# Side-chain swaps in a minibinder against a Bacteroidales phage protein

The target is a phage protein from Bacteroidales, or possibly one domain of it.

Target sequence: MEEKKFNVQKRCEEIHAQYGTSEMANYRIQLMCDKIENRAFEAGRKSVLESIPELKWKDEDRRGDEENYIEESYSLTPFGDYSILKWYTPTDITLYFNGEHFKSGITSVQQAKQEANEDYKKRIKQVLGL

Starting binder: SSLPNILLAGVVLYVWAVMQYGMEPETAARKHAKLIKPLAGDRASEEELVRAIRERGKPMAANYRERLEAREGRR

A model of the two together, with the target as the first chain:
Amino acid sequence: MEEKKFNVQKRCEEIHAQYGTSEMANYRIQLMCDKIENRAFEAGRKSVLESIPELKWKDEDRRGDEENYIEESYSLTPFGDYSILKWYTPTDITLYFNGEHFKSGITSVQQAKQEANEDYKKRIKQVLGL
Amino acid sequence: SSLPNILLAGVVLYVWAVMQYGMEPETAARKHAKLIKPLAGDRASEEELVRAIRERGKPMAANYRERLEAREGRR
Repeated sequence: MEEKKFNVQKRCEEIHAQYGTSEMANYRIQLMCDKIENRAFEAGRKSVLESIPELKWKDEDRRGDEENYIEESYSLTPFGDYSILKWYTPTDITLYFNGEHFKSGITSVQQAKQEANEDYKKRIKQVLGL
Repeated sequence: SSLPNILLAGVVLYVWAVMQYGMEPETAARKHAKLIKPLAGDRASEEELVRAIRERGKPMAANYRERLEAREGRR
């Protein structure tokens, strides 16, 4: 998709042609600078969010305590650890973050991984103040 | 956004790239400094961001490593 690059020089020429070197021209230039800064910030924000890789998981068979067989998938992140437990008696899939319960009743391990991916993106957004 | 928060986002992505995806640390530092540079604007040069990411990334990477070792030792 073609996006026309904002031409600062042309815009400054247009402003000066209309307003000369008046205070209105200064105001218009300041508005343009603010718009450019906002565009650059939003482009940077989008680039950061698009650069977040998917979590990588390790799968382990865990013997549950006593009667339960448990499969665990876990992913370590700089924010903390995600852990997905698949229980068989009764069947359930639960997601934890740093040992704290996050969600239960998840339909599949793949869905749980997707939910963890979304949570870590949210945490990066929070760091950026978004 | 404050510069400390912008830098923290870069550091988090750096540690992730290095520890989870095996990216070479200097490459990861430069990549993520370049990524966050537009957010930092004039408040920091790209080279200052590389340095800050590398230095702040060390203790966070060490924490990641400790957590990984604890899990592997559980087996």

All structures and changes in binding described here are computed predictions, not measurements.

## Trial 1: V15Y and L39W

Problem: In the starting design, the first reference, binder V15 (helix 1) rests on target P78, and binder L39 (helix 2) lies against target F41, G44 and R45. What do V15Y and L39W do?

Solution: They are predicted to be very damaging and are dropped. No reliable binding pose emerges. One or both rings may be too large for sites that fit smaller aliphatic side chains.

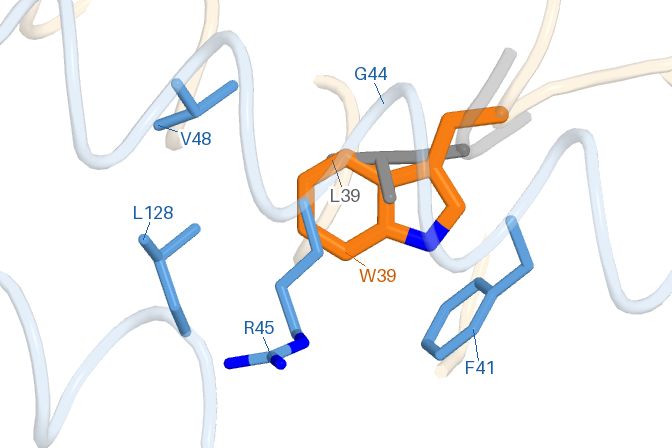
L39W, with the old side chain gray, the new one orange and target F41, G44 and R45 among the blue residues. In every panel, a dashed line is a polar contact in that particular model; a bond that most other predictions lack is treated as absent in the text.

## Trial 2: R67N and R75N

Problem: Binder R67 (helix 3) hydrogen-bonds to the target's T77 backbone and forms a salt bridge with its D81. The binder's terminal R75 pairs with target E60. What if both become asparagine?

Solution: The predicted effect is strongly negative, so the reference stays. The binder cannot be placed with confidence. Short, neutral asparagine cannot form either salt bridge, a plausible cause.

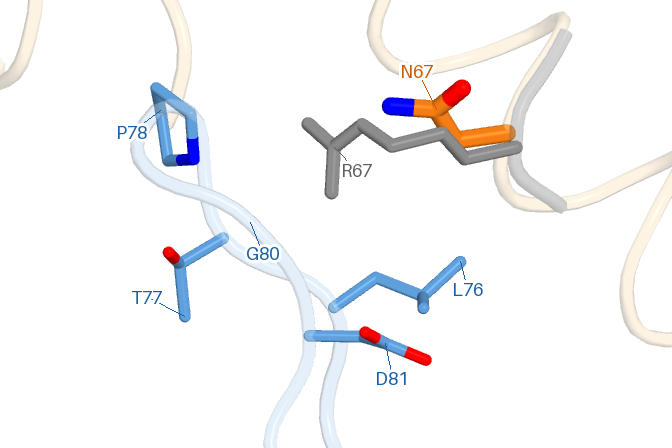
R67N beside target T77 and D81.

## Trial 3: N5D and Y21M

Problem: On binder helix 1, N5 grazes target V127, while Y21 contacts target P53 and K56 and hydrogen-bonds to the target's E54 backbone. How do N5D and Y21M fare?

Solution: They are predicted to be tolerated but are not kept. Binder D5 settles against target V127, while M21 only brushes target K56. Either the tyrosine contributes little or gains elsewhere offset its loss.

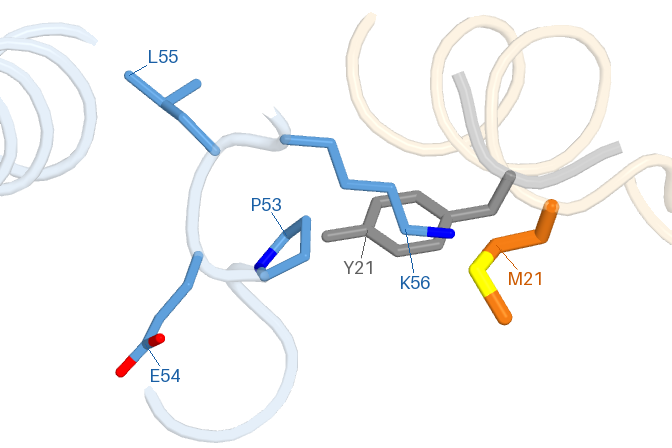
Y21M near target P53, E54 and K56.

## Trial 4: R67N and R74Y

Problem: Binder R67 engages target T77 and D81, and R74, further along helix 3, sits near the like-charged target R62. What follows from R67N with R74Y?

Solution: The design underperforms badly in silico and is discarded. Its pose is uncertain. Any relief of charge repulsion may be outweighed by losing the bonds of binder R67.

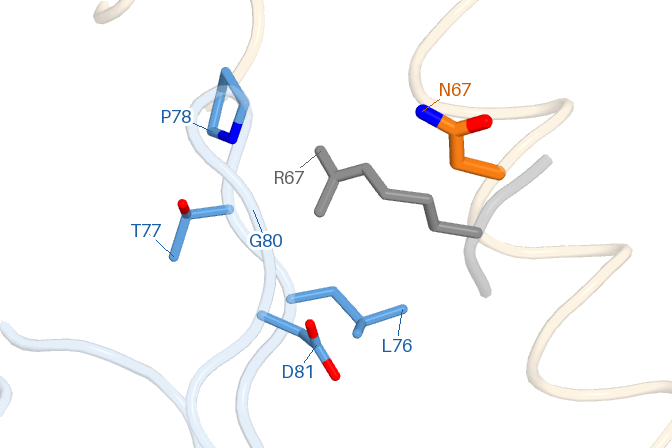
R67N with target L76, T77 and D81.

## Trial 5: L35Y and R67L

Problem: Binder L35 (helix 2) lies on the target helix at S47, V48 and S51, while binder R67 bonds to target T77 and D81. What do L35Y and R67L bring?

Solution: They are predicted to destabilize the complex greatly, and the reference stands. No dependable contacts can be read. Leucine cannot replace arginine's polar bonds, and tyrosine may crowd the target helix.

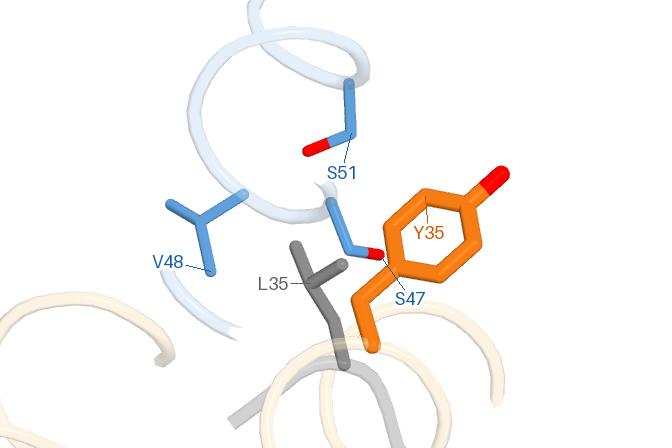
L35Y against target S47, V48 and S51.

## Trial 6: L35V and R67I

Problem: What if the same binder positions, facing target V48 and D81 respectively, take the β-branched swaps L35V and R67I?

Solution: The result is a much poorer predicted binder and is set aside. Its placement is unresolved. Lost charge may matter, as may the lower helix propensity of β-branched residues.

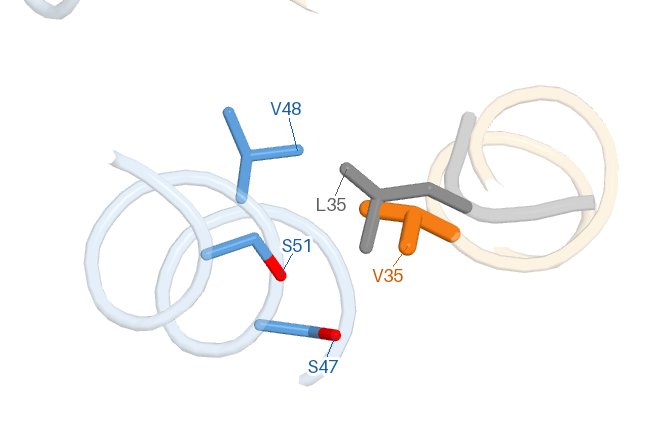
L35V alongside target S47, V48 and S51.

## Trial 7: R67Y and E72R

Problem: On helix 3, binder R67 pairs with target D81, and binder E72 with target K58. How does the complex respond to R67Y and E72R?

Solution: The swaps are predicted to be severely damaging, and neither is kept. No trustworthy pose is found. Both remove complementary charges, and the new arginine may repel target K58.

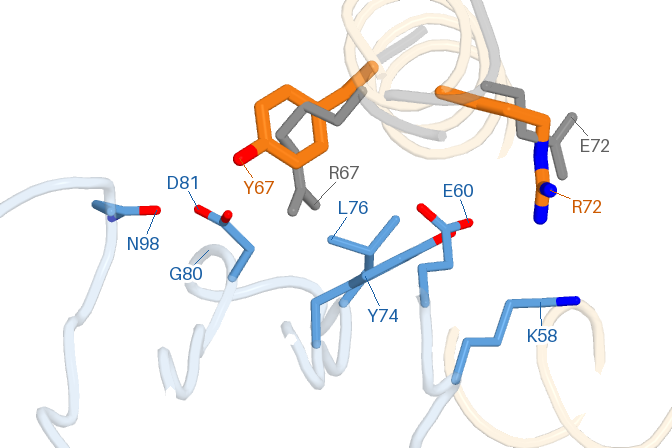
R67Y and E72R among target K58, E60 and D81.

## Trial 8: A9V and V18I

Problem: On binder helix 1, A9 touches target L128, while V18 has no steady contact with the target. What comes of A9V and V18I?

Solution: The pair is predicted to be advantageous and enters the reference. Binder V9 reaches target V127 as well as L128, and binder N5 now nestles against V127 and hydrogen-bonds to its backbone. Fuller hydrophobic packing is a likely reason, though V18I could help indirectly.

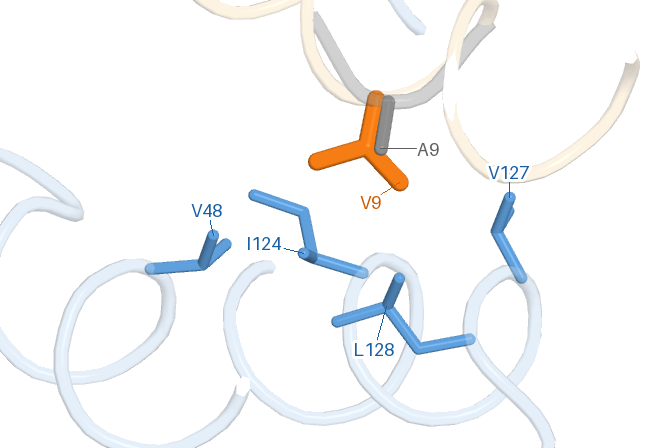
A9V near target I124, V127 and L128.

## Trial 9: Q20E and I36T

Problem: Binder Q20 (helix 1) rests on target K56 and hydrogen-bonds with it and with the target's L76 backbone. Binder I36 (helix 2) skims target V48. What do Q20E and I36T change?

Solution: The predicted effect is negative, so the reference holds. Binder E20 gains a salt bridge to target K56 but loses the bond to target L76. Glutamate lacks glutamine's amide donor, which may explain the cost, although threonine could also loosen the binder's core.

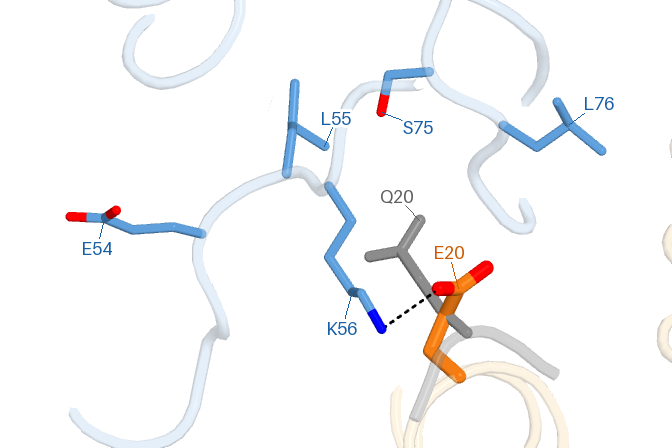
Q20E with target K56 and L76.

## Trial 10: L13M and Y64R

Problem: Binder L13 (helix 1) lightly touches target V48 and P53, and binder Y64 (helix 3) covers target L76 and T77. How do L13M and Y64R perform?

Solution: They underperform by a wide margin in silico and are dropped. Binder M13 contacts target S51 and I52, and R64 bonds to the target's L76 backbone. However, binder W16 leaves target P78 and Y120, and binder Q20 loses its bond to target L76, suggesting a wider disturbance.

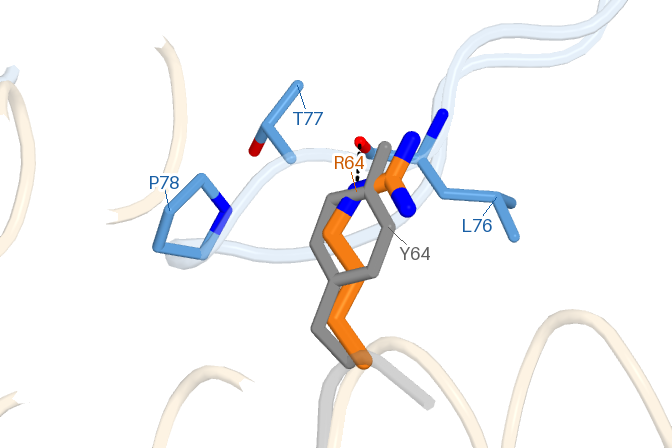
Y64R beside target L76, T77 and P78.

## Trial 11: Y64R and R71H

Problem: Binder Y64 sits on target L76 and T77. Binder R71, also on helix 3, contacts target R62 and Y74 and forms salt bridges with target E71 and D81. What happens with Y64R and R71H?

Solution: They are predicted to destabilize the complex severely, leaving the reference unchanged. The binder finds no convincing position. Mostly neutral histidine probably forfeits the salt bridges, and losing the tyrosine ring may add to the cost.

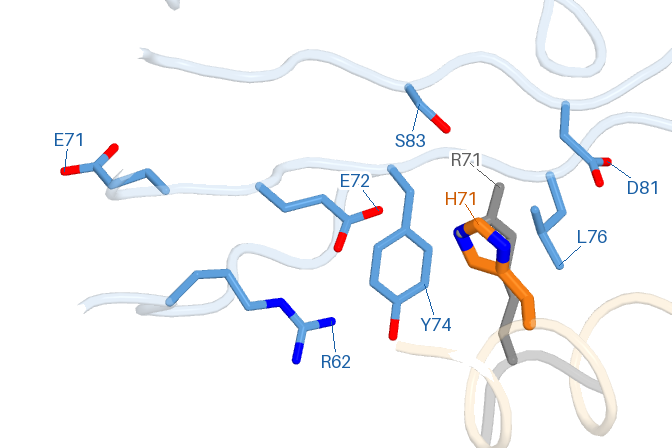
R71H among target E71, Y74 and D81.

## Trial 12: L8S and Q20Y

Problem: On binder helix 1, L8 leans on target V127, and Q20 bonds with target K56 and L76. What is the effect of L8S and Q20Y?

Solution: The design is a poorer predicted binder and is not retained. Binder S8 scarcely reaches target V127, and Y20 touches target K56 without the former hydrogen bonds. Either loss could be responsible.

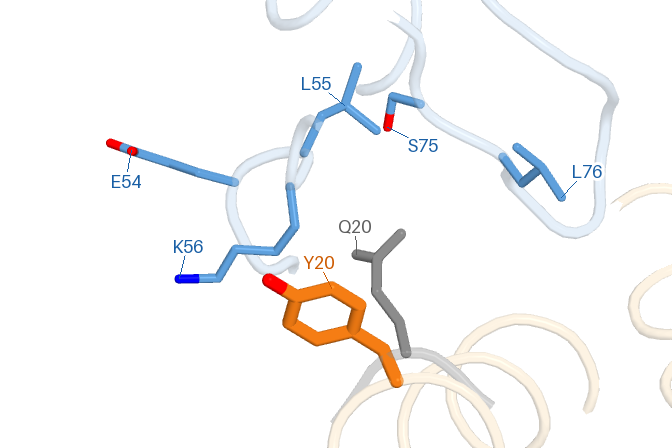
Q20Y near target K56, S75 and L76.

## Trial 13: R67F and L68Y

Problem: Binder R67 bonds to target T77 and D81, and its neighbor L68 touches target L76. What if they become phenylalanine and tyrosine, respectively?

Solution: The predicted effect is sharply negative, and the reference remains. The pose is too uncertain to interpret. Every R67 replacement shares this result, which points to the arginine, although each comes with another swap.

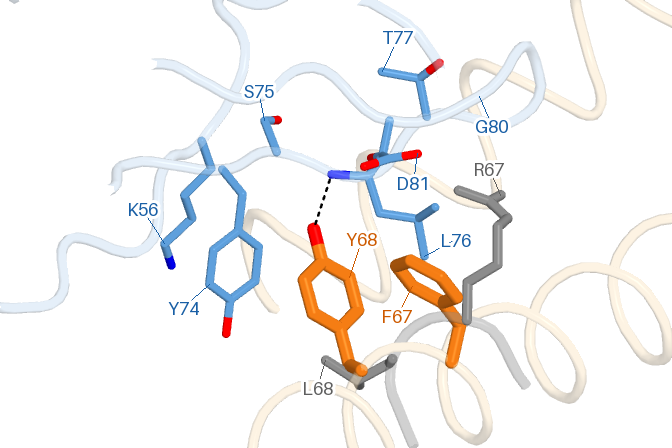
R67F and L68Y with target L76, T77 and D81.

## Trial 14: L13R and I36F

Problem: Binder L13 and I36 both brush target V48, and L13 also grazes target P53. How do L13R and I36F fare?

Solution: They are predicted to be highly damaging and are discarded. Binder R13 hydrogen-bonds to target S51, and F36 presses on target V48. Yet binder W16 loses target Y120, and binder Q20 its bond to target L76, so the added bulk may displace helix 1.

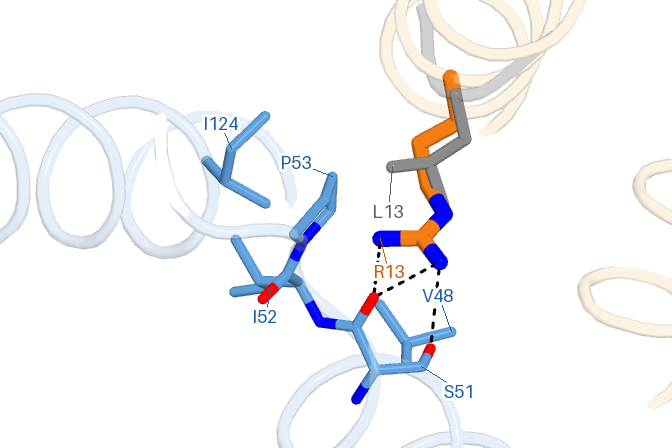
L13R beside target V48, S51 and I52.

## Trial 15: N5K and E72Y

Problem: Binder N5 touches target V127 and bonds to its backbone, while binder E72 only skims target Y74 in this reference. What do N5K and E72Y do?

Solution: The design underperforms heavily in silico and is dropped. Binder K5 loses the backbone bond, and Y72 lies against target K58. Binder S1 also loses its hydrogen bond to target L128, and binder R71 its salt bridges to target E71 and D81, while gaining one to target E72. Both ends of the interface may be unsettled.

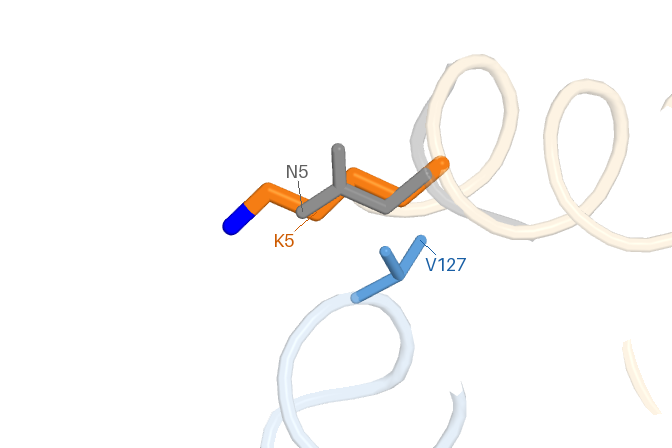
N5K next to target V127.

## Trial 16: W16Q and H32M

Problem: Binder W16 (helix 1) sits among target P53, L55, P78 and Y120. Binder H32 (helix 2) makes no lasting target contact. What results from W16Q and H32M?

Solution: They are predicted to stabilize the complex greatly, and this design becomes the reference. Binder Q16 hydrogen-bonds to the target's P53 and E54 backbones and to its Y120. Binder V12 now reaches target Y120, and binder L13 meets target I52. A slimmer side chain may let helix 1 seat better, though H32M could contribute through the binder's fold.

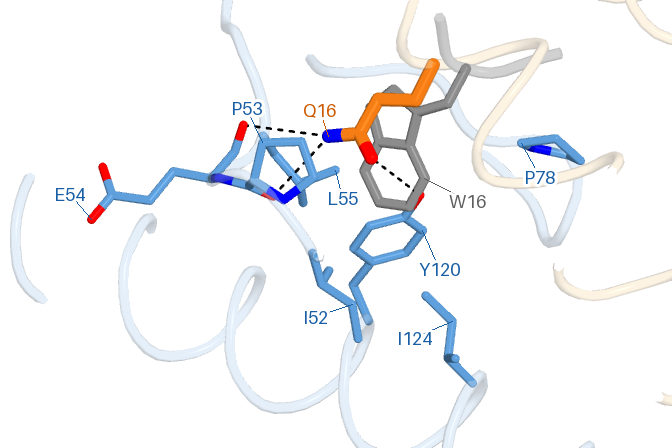
W16Q among target P53, E54 and Y120.

## Trial 17: N5E and Q16M

Problem: Binder N5 hydrogen-bonds to target V127, and binder Q16 to target P53, E54 and Y120. How do N5E and Q16M compare?

Solution: They are predicted to be tolerated, and the reference stays. Those hydrogen bonds vanish, but binder E5 still touches target V127, and M16 fits against target T77, P78 and Y120. Packing may substitute for polar bonds, suggesting that size and flexibility matter more than polarity at position 16.

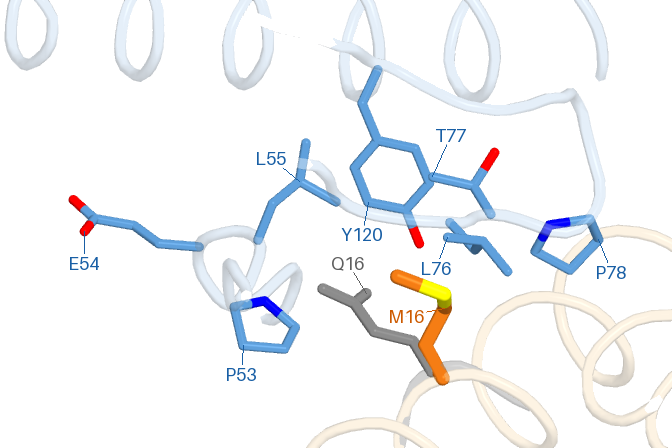
Q16M with target T77, P78 and Y120.

## What this target wants from a binder

The best design comes from trial 16. It carries A9V, W16Q, V18I and H32M, has a confidently modelled interface and is a far better predicted binder than the start.

Final binder: SSLPNILLVGVVLYVQAIMQYGMEPETAARKMAKLIKPLAGDRASEEELVRAIRERGKPMAANYRERLEAREGRR

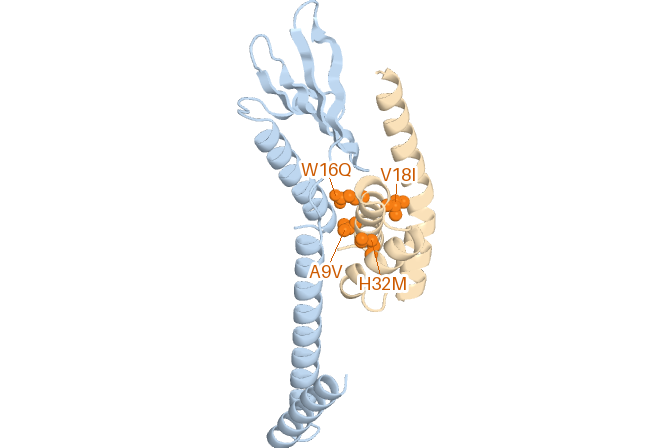
The whole final complex, with the target pale blue, the binder pale orange and side chains that differ from the start as orange spheres.

The predictions favor modest hydrophobic side chains along binder helix 1: L8 and V9 at the target's V127 and L128 patch, V12 and V15 at its P78, and L13 at its I52. Binder position 16 appears to suit flexible glutamine or methionine over tryptophan, and position 20 a glutamine that bonds to the target backbone.

On helix 2, the favored designs keep binder L35 and L39 against the target helix. On helix 3, they keep Y64 against target L76, and the positively charged R67 and R71 facing target D81.

The predictions argue against replacing binder R67, enlarging positions 13, 15, 35, 36 or 39, and giving up binder Q20's bond to the target's L76 backbone. Because all swaps come in pairs, these preferences for single positions remain inferences.